The target is an ATP-cone domain-containing protein from Candidatus Saccharimonadia.

Target sequence: MQITIIKKNNNRGTEPFDPEKLHRSIVNTCCSVRVPDGQAEDIAAQVTFQVIDWCKEKPEITANDVRRTATTFLEPLHSDAAYMYKNDKLMI

Starting binder: SDKDKEALRKLIKLLRKVLEYLDSEEVVLSEDEKEEFKRFTETVISFIKIVLKEDDPEVLKSQVQFIAYLVSVLIRVLKRKIKEEKKKKKKKKQ

Co-folded model of the target and the binder:
């Protein structure tokens, strides 16, 4: 079994899947739409668990695959957070 | 690094005890809730097995810390759900 590799946008190379980074991103997104901290942590853990399971037996995926998949798992838990997570991009 | 891998193996043992507990008759959770917690627990075990293959000691150390955090969240959520269900059962007896 191998850690899933993320292909970055615009051929910027690869990096290993980082579930801690994903978890932190989802916690921050939930907080931005005023989800209480305890609930935000629980939602983020559940989505992160689901993405880890989804990545199982996938040696390589794209950063967009991760975002799309995490959004799909987040949507039934908190739709406002899912919208924010899907659209949360840097201006660059 | 050997200590970090030993910690991961101990976490797997803990998570297997959680699975045994979820299958026991002592659990007051619904069957759907039991299955959900079993899936999360099994997912963390699978991730630990991947991390056990890590050769970079700094990456391994960071992943051990995150896994311990995830296990603590799992345990906290499970305990809260059990406490809530015991409260409901107590109210029905009154």
């Amino acid at each position: 079994m191998q850690i899933t590799i993320i292909k970055k946008n615009n051929n910027r190379g690869t990096e290993p899947f980082d579930p801690e980074k994903l978890h932190r991103s989802i916690v921050n997104t939930c907080c931005s739409v005023r989800v209480p901290d305890g609930q935000a942590e629980d939602i983020a853990a559940q989505v992160t668990f689901q993405v880890i399971d989804w990545c199982k037996e996938k040696p390589e995926i794209t950063a967009n695959d991760v975002r799309r998949t995490a959004t799909t798992f987040l949507e039934p838990l908190h739709s406002d957070a899912a919208y924010m997570y899907k659209n949360d991009k840097l201006m660059i | 690094s050997d200590k970090d891998k030993e910690a991961l193996r101990k976490l797997i043992k803990l998570l297997r005890k959680v699975l045994e507990y979820l299958d026991s008759e002592e659990v007051v959770l619904s069957e759907d809730e039991k299955e959900e917690f079993k899936r999360f627990t099994e997912t963390v075990i699978s991730f630990i097995k991947i991390v056990l293959k890590e050769d970079d000691p700094e990456v391994l150390k960071s992943q051990v810390q995150f896994i311990a955090y995830l296990v603590s969240v799992l345990i906290r959520v499970l305990k809260r759900k059990i406490k809530e269900e015991k409260k409901k059962k107590k109210k029905k007896k009154q």

All structures and binding effects described here came from computation, not from measurement.

Trial 1 made the binder substitutions Glu54→Gln, in a loop, and Ser62→Asp, in helix 3. Neither original residue had assignable contacts, because the starting design could not be placed reliably on the target. Binding-wise, the variant was predicted to be about unchanged. Its placement was also uncertain, and the starting design remained the incumbent, the best so far.

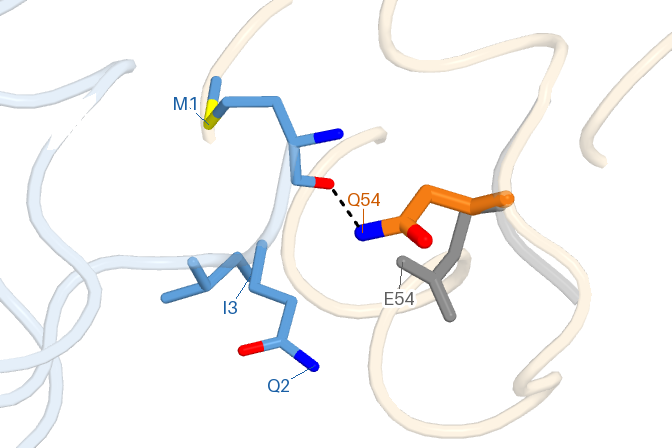
Glu54→Gln near target Met1, Gln2 and Ile3, with the old binder overlaid on the new pose, the old side chain gray, the new one orange and target residues blue. Only one of the repeated predictions is pictured each time, with dashes for its possible hydrogen bonds; the description keeps to bonds found in a majority of the models.

Trial 2 combined Tyr69→Asp and Arg76→His in helix 3, again with no known contacts to go on. With these, the binder was predicted to hold the target less firmly, and both were dropped. No trustworthy pose emerged to explain the decline.

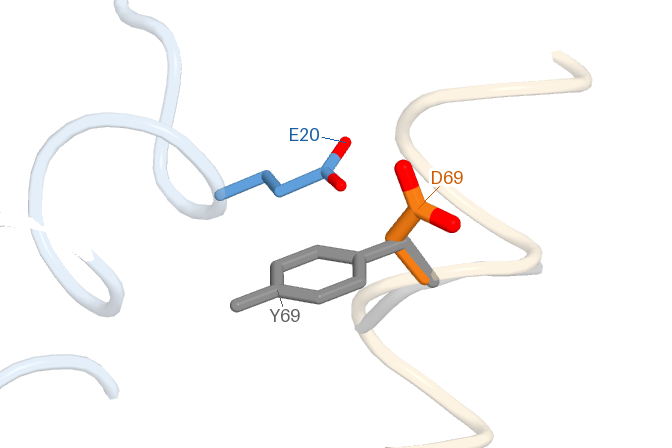
Tyr69→Asp near target Glu20, with the old binder overlaid on the new pose.

Trial 3 tested Phe47→Tyr in helix 2, where the phenylalanine's partners were likewise unknown. The predicted affinity exceeded the incumbent's, and the substitution was kept. The binder now had a defined pose, with Tyr47 resting against target Pro19 and Ile52. An aromatic ring suits those nonpolar neighbors, though the contacts did not reveal what the added hydroxyl contributed.

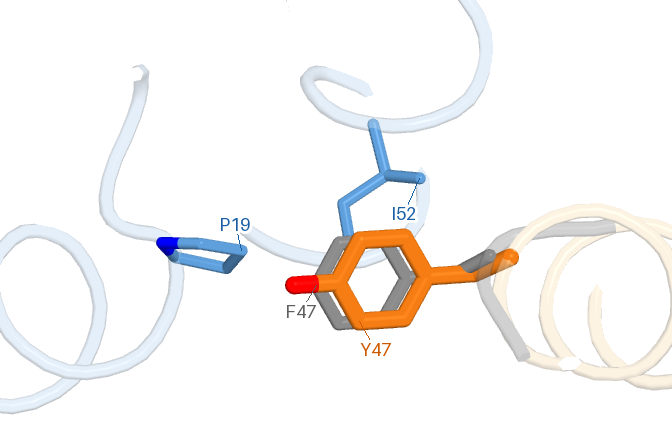
Phe47→Tyr with target Pro19 and Ile52.

Trial 4 made Tyr21→Trp in helix 1, at a residue with no consistent target contact. The short version: likely no change in binding, so the incumbent stayed. Tryptophan found no partner either, probably because this position lay outside the interface.

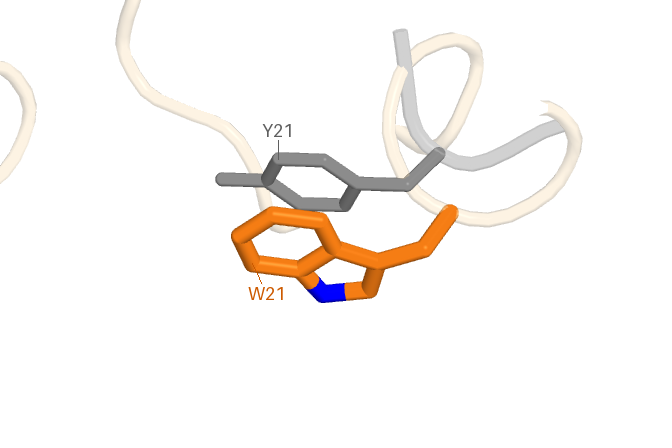
Tyr21→Trp, with no target residue near enough to draw.

Trial 5 paired Ile50→Leu in helix 2 with Val77→Met in helix 3. Ile50 had lain against target Met1, Gln2 and Ile3, while Val77 only grazed target Asp42. Predicted binding was greatly improved, and the pair entered the incumbent. Leu50 touched target Gln2, and Met77 settled against target Asp42. Binder Leu74 gained contact with target Phe49, although binder Tyr69 lost a hydrogen bond to target His23. Methionine's longer reach may have helped seat helix 3, but neither substitution was tested alone.

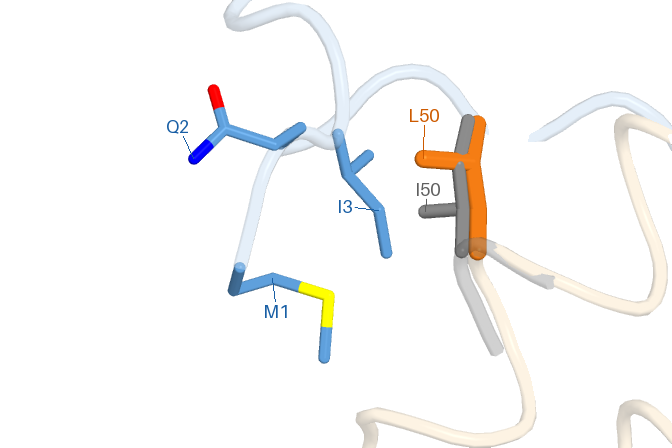
Ile50→Leu with target Met1, Gln2 and Ile3.

Trial 6 introduced Leu74→Tyr and Met77→Phe, whose original side chains met target Phe49 and Asp42, respectively. The modelled binder held the target far less firmly and was discarded. Tyr74 still touched target Phe49, but Phe77 moved to target Gln46. Binder Phe40 shifted from target Gln46 to Gln50, and binder Arg76 lost its salt bridge to target Glu41. New hydrogen bonds from binder Thr43 to target Asp53 and Lys56 evidently did not compensate. The rigid rings may have been too bulky for this stretch.

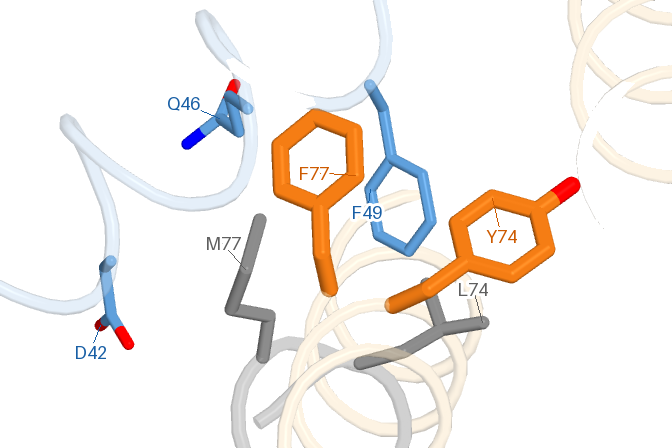
Met77→Phe and Leu74→Tyr with target Asp42, Gln46 and Phe49.

Trial 7 combined Ser62→Met and Tyr69→Trp. Ser62 had brushed target Glu20, and Tyr69 had leaned on target His23. The computed affinity trailed the incumbent's by a wide margin, so neither was retained. Met62 had no stable partner, while Trp69 spread across target Pro19, Glu20 and His23, and the pose shifted. Binder Met77 gained target Ala45 and Phe49, but binder Arg39, Tyr47 and Phe66 lost their hold on target Asp53, Pro19 and His23, respectively. The larger ring may have won its contacts by displacing others.

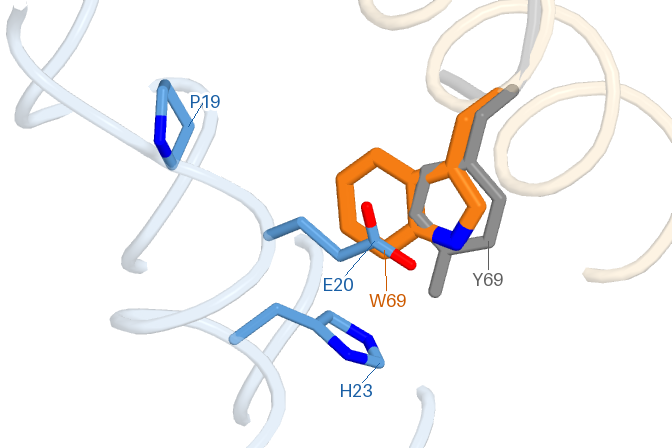
Tyr69→Trp with target Pro19, Glu20 and His23, the old binder overlaid on the new pose.

Trial 8 made Arg39→Phe and Tyr47→Leu in helix 2. Arg39 had formed a salt bridge with target Asp53, and Tyr47 had covered target Pro19 and Ile52. In short, binding was likely much worse, and the incumbent stood. Phe39 lay against target Gln50 and Asp53 without a charge to offer, and Leu47 only skimmed target Ile3 and Ile52. Binder Leu74 also lost target Phe49. Both the missing charge and the missing ring at 47 plausibly mattered.

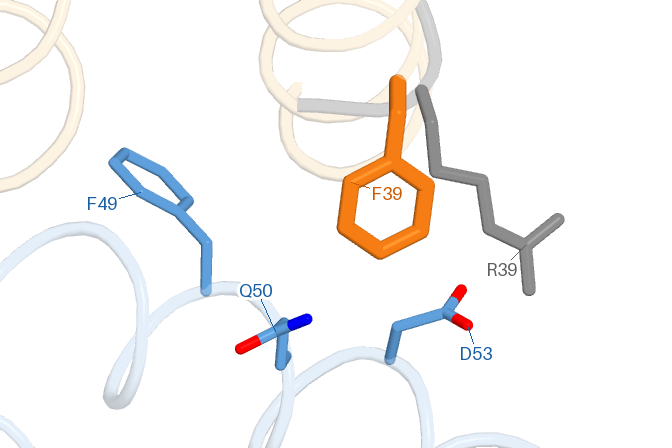
Arg39→Phe with target Phe49, Gln50 and Asp53.

Trial 9 tried Ser62→Asp with Arg80→Tyr in helix 3. The serine had lightly touched target Glu20, and the arginine had paired with target Asp42. Binding was predicted to be impaired, and the variant was set aside. Asp62 put a negative charge beside target Glu20, Tyr80 found no lasting contact, and binder Arg76 lost its bridge to target Glu41. Repulsion and lost charge pairing were both reasonable explanations.

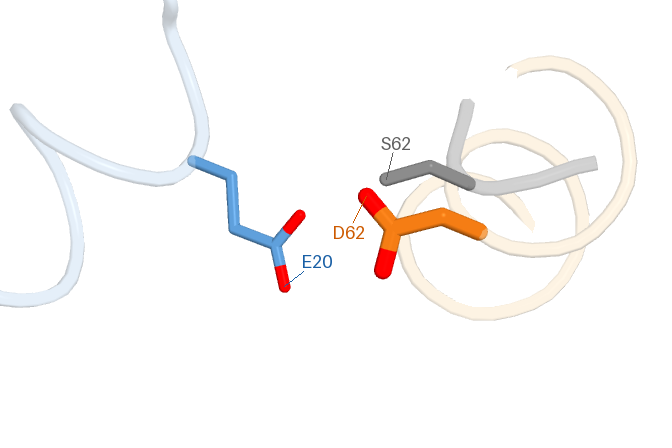
Ser62→Asp with target Glu20.

Trial 10 tested Arg39→Glu alone, reversing the charge that had paired with target Asp53. With this substitution, the binder was expected to hold the target less firmly, so Arg39 stayed. Glu39 made no persistent contact. As with phenylalanine, the salt bridge was gone, and this isolated substitution suggested that a positive charge suited the position.

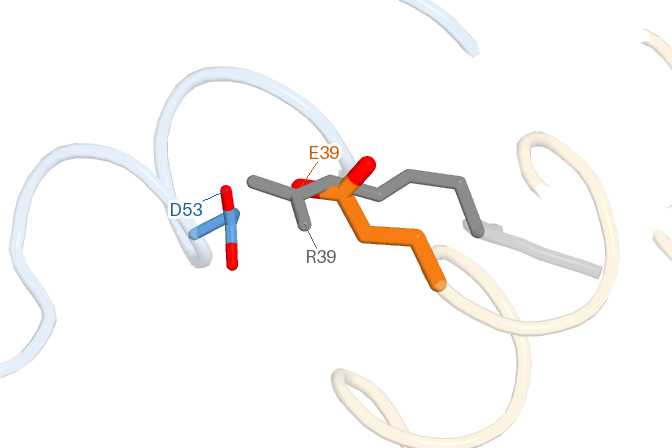
Arg39→Glu with target Asp53.

Trial 11 made Lys53→Phe in helix 2, where the lysine had only just reached target Met1. The predicted affinity roughly equaled that of the incumbent, which was retained. Phe53 did not engage the target consistently, so probably little was lost or gained.

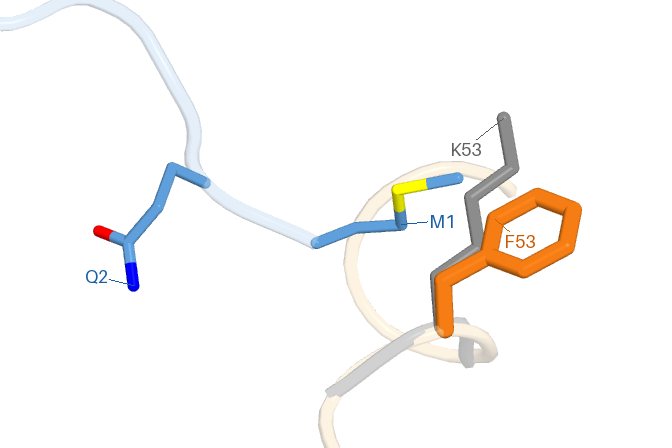
Lys53→Phe with target Met1 and Gln2.

Trial 12 paired Leu70→Tyr with Arg80→Gln in helix 3. Leu70 had nestled against target Ala45 and Phe49, and Arg80 had bridged to target Asp42. The upshot was likely far worse binding, and both were rejected. Tyr70 kept the leucine's partners and added hydrogen bonds to target His23 and Thr48, while Gln80 lost touch with the target. Binder Val73, Leu74 and Arg76 came away from target Ala45, Phe49 and Glu41, respectively. Tyrosine may have wedged the helix outward, though the lost charge at 80 could also have contributed.

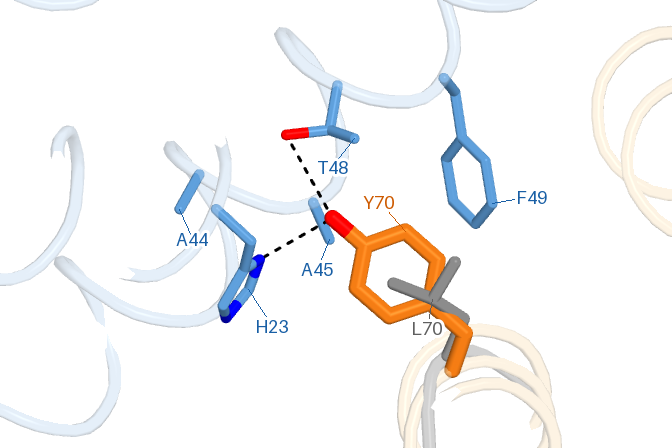
Leu70→Tyr with target His23, Ala44, Ala45, Thr48 and Phe49.

Trial 13 tested Phe40→Tyr in helix 2, at a ring that sat against target Gln46 and Phe49. Binding-wise, the variant was predicted to be improved, and it became the incumbent. Tyr40 preserved that packing and added a hydrogen bond to target Gln46. The likely benefit was a polar partner gained with little change of shape.

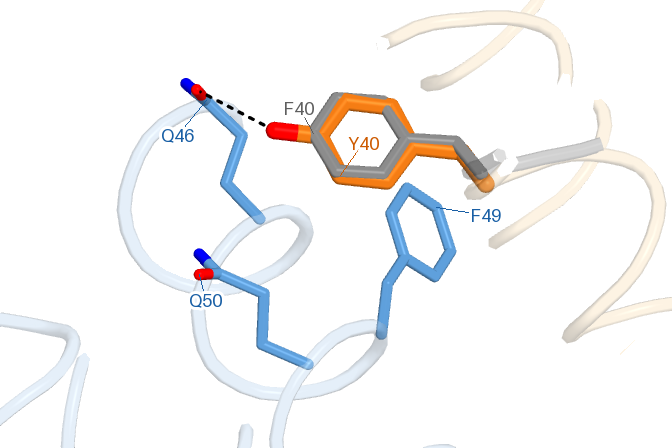
Phe40→Tyr with target Gln46, Phe49 and Gln50.

Trial 14 made Leu50→Met. In the current incumbent, the leucine touched target Met1, Gln2 and Ile3. The modelled binder held the target about as firmly, and Leu50 stayed. Methionine met the same residues, suggesting that either nonpolar side chain could serve.

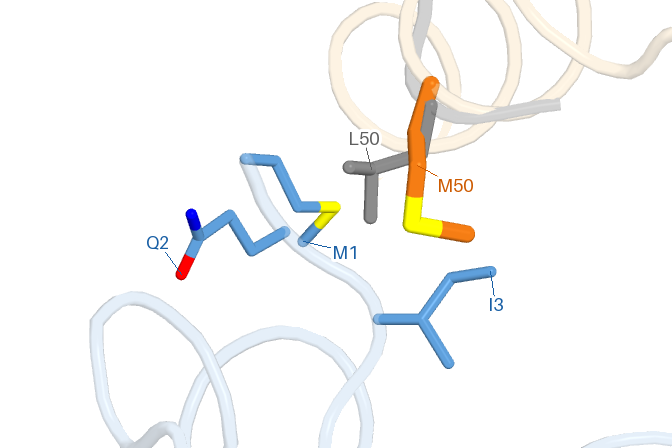
Leu50→Met with target Met1, Gln2 and Ile3.

Trial 15 combined Thr43→Ile in helix 2 with Ser62→Arg. Thr43 had contacted target Phe49, Ile52 and Asp53, while Ser62 made glancing contact with target Glu20. The computed affinity exceeded the incumbent's, and both were carried forward. Ile43 kept the same neighbors and Arg62 formed a salt bridge with target Glu20, although binder Ser46 lost contact with target Met1. A better hydrophobic match, the new charge pair or both could have accounted for the gain.

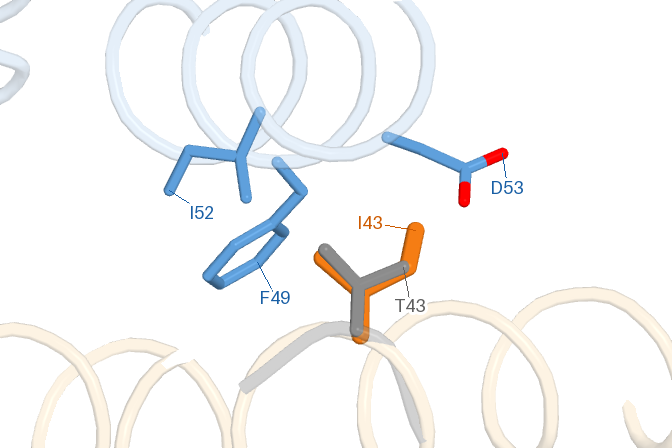
Thr43→Ile with target Phe49, Ile52 and Asp53.

Trial 16 introduced Lys13→Glu in helix 1 and Lys81→Gln in helix 3, neither lysine having a regular target partner. The short version: likely no change in binding, and no new incumbent. The replacements also stayed clear of the target, which presumably made their charges unimportant.

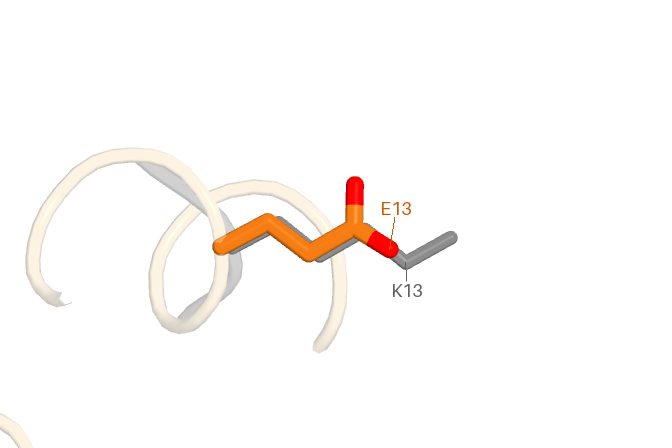
Lys13→Glu, with no target residue near enough to draw.

Trial 17 paired Lys53→Phe with Met77→Arg. By then Lys53 hydrogen-bonded to the backbone of target Met1, and Met77 lay across target Asp42 and Gln46. Predicted binding was severely impaired, and the pair was dropped. Phe53 only brushed target Met1, Arg77 touched target Asp42 without forming a salt bridge, and binder Leu74 lost target Phe49. The earlier neutral result for Lys53→Phe cast suspicion on Arg77, although the lysine now had a hydrogen bond to lose.

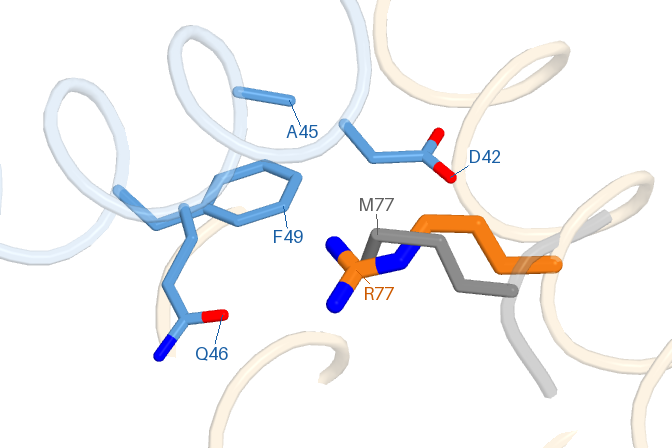
Met77→Arg with target Asp42, Ala45, Gln46 and Phe49.

Trial 18 made Tyr69→Arg and Val73→Ile in helix 3. Tyr69 had rested on target His23 and hydrogen-bonded to target Glu41, while Val73 touched target Ala45. With these, the binder was predicted to hold the target about as firmly, so the incumbent remained. Arg69 bridged to target Glu41, and Ile73 reached target Asp42 as well as Ala45. Binder Arg62 and Arg76 lost their bridges to target Glu20 and Glu41, so gains and losses may have canceled.

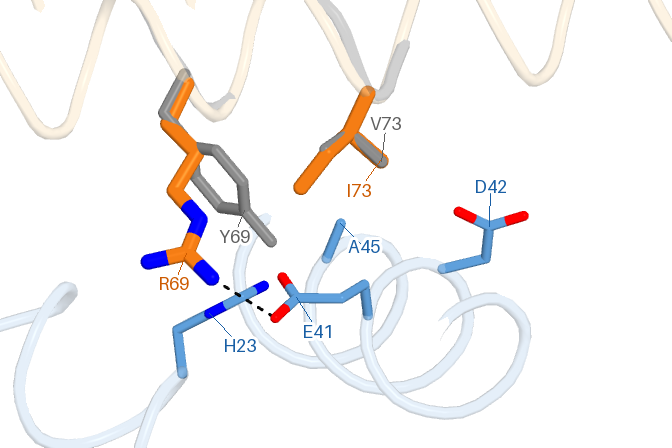
Val73→Ile and Tyr69→Arg with target His23, Glu41, Asp42 and Ala45.

The best design overall came from trial 15 and carried Phe40→Tyr, Thr43→Ile, Phe47→Tyr, Ile50→Leu, Ser62→Arg and Val77→Met. It had a confidently modelled interface and was predicted to bind far better than the start.

Final binder: SDKDKEALRKLIKLLRKVLEYLDSEEVVLSEDEKEEFKRYTEIVISYIKLVLKEDDPEVLKRQVQFIAYLVSVLIRMLKRKIKEEKKKKKKKKQ

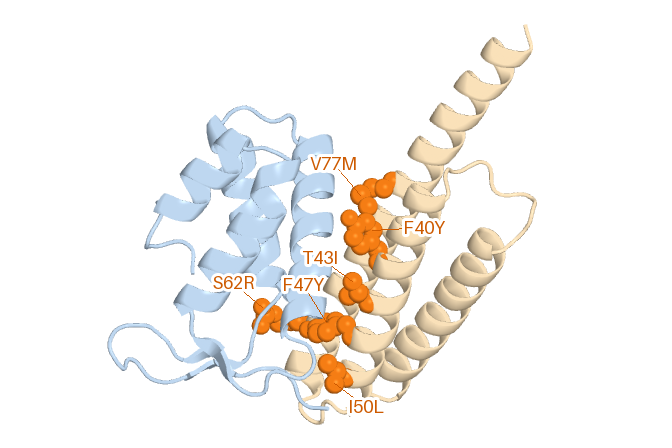
The final complex, with the target pale blue, the binder pale orange and side chains that differ from the start as orange spheres.

For this target, the predictions favored a snug nonpolar center built from binder helices 2 and 3. Binder Ile43, Val44, Leu70, Val73 and Leu74 supplied aliphatic cover for target Ala45, Phe49 and Ile52, with flexible Met77 over target Asp42 and Gln46. Tyrosine was preferred at binder position 40, hydrogen-bonding to target Gln46, and at 47, against target Pro19 and Ile52. Binder Phe66 and Tyr69 covered the area around target His23, and leucine or methionine at binder position 50 suited the target's N-terminus.

Around that center, the predictions favored positive charges facing the target's acids: binder Arg39 at target Asp53, Arg62 at target Glu20, Arg76 at target Glu41 and Asp42, and Arg80 at target Asp42. They disfavored an acid at binder position 39 and, on evidence from paired substitutions only, an acid at 62, loss of Arg80, arginine at 77 and bulkier rings at 69, 70, 74 or 77. Added contacts tended to pay off when the surrounding interface stayed largely intact.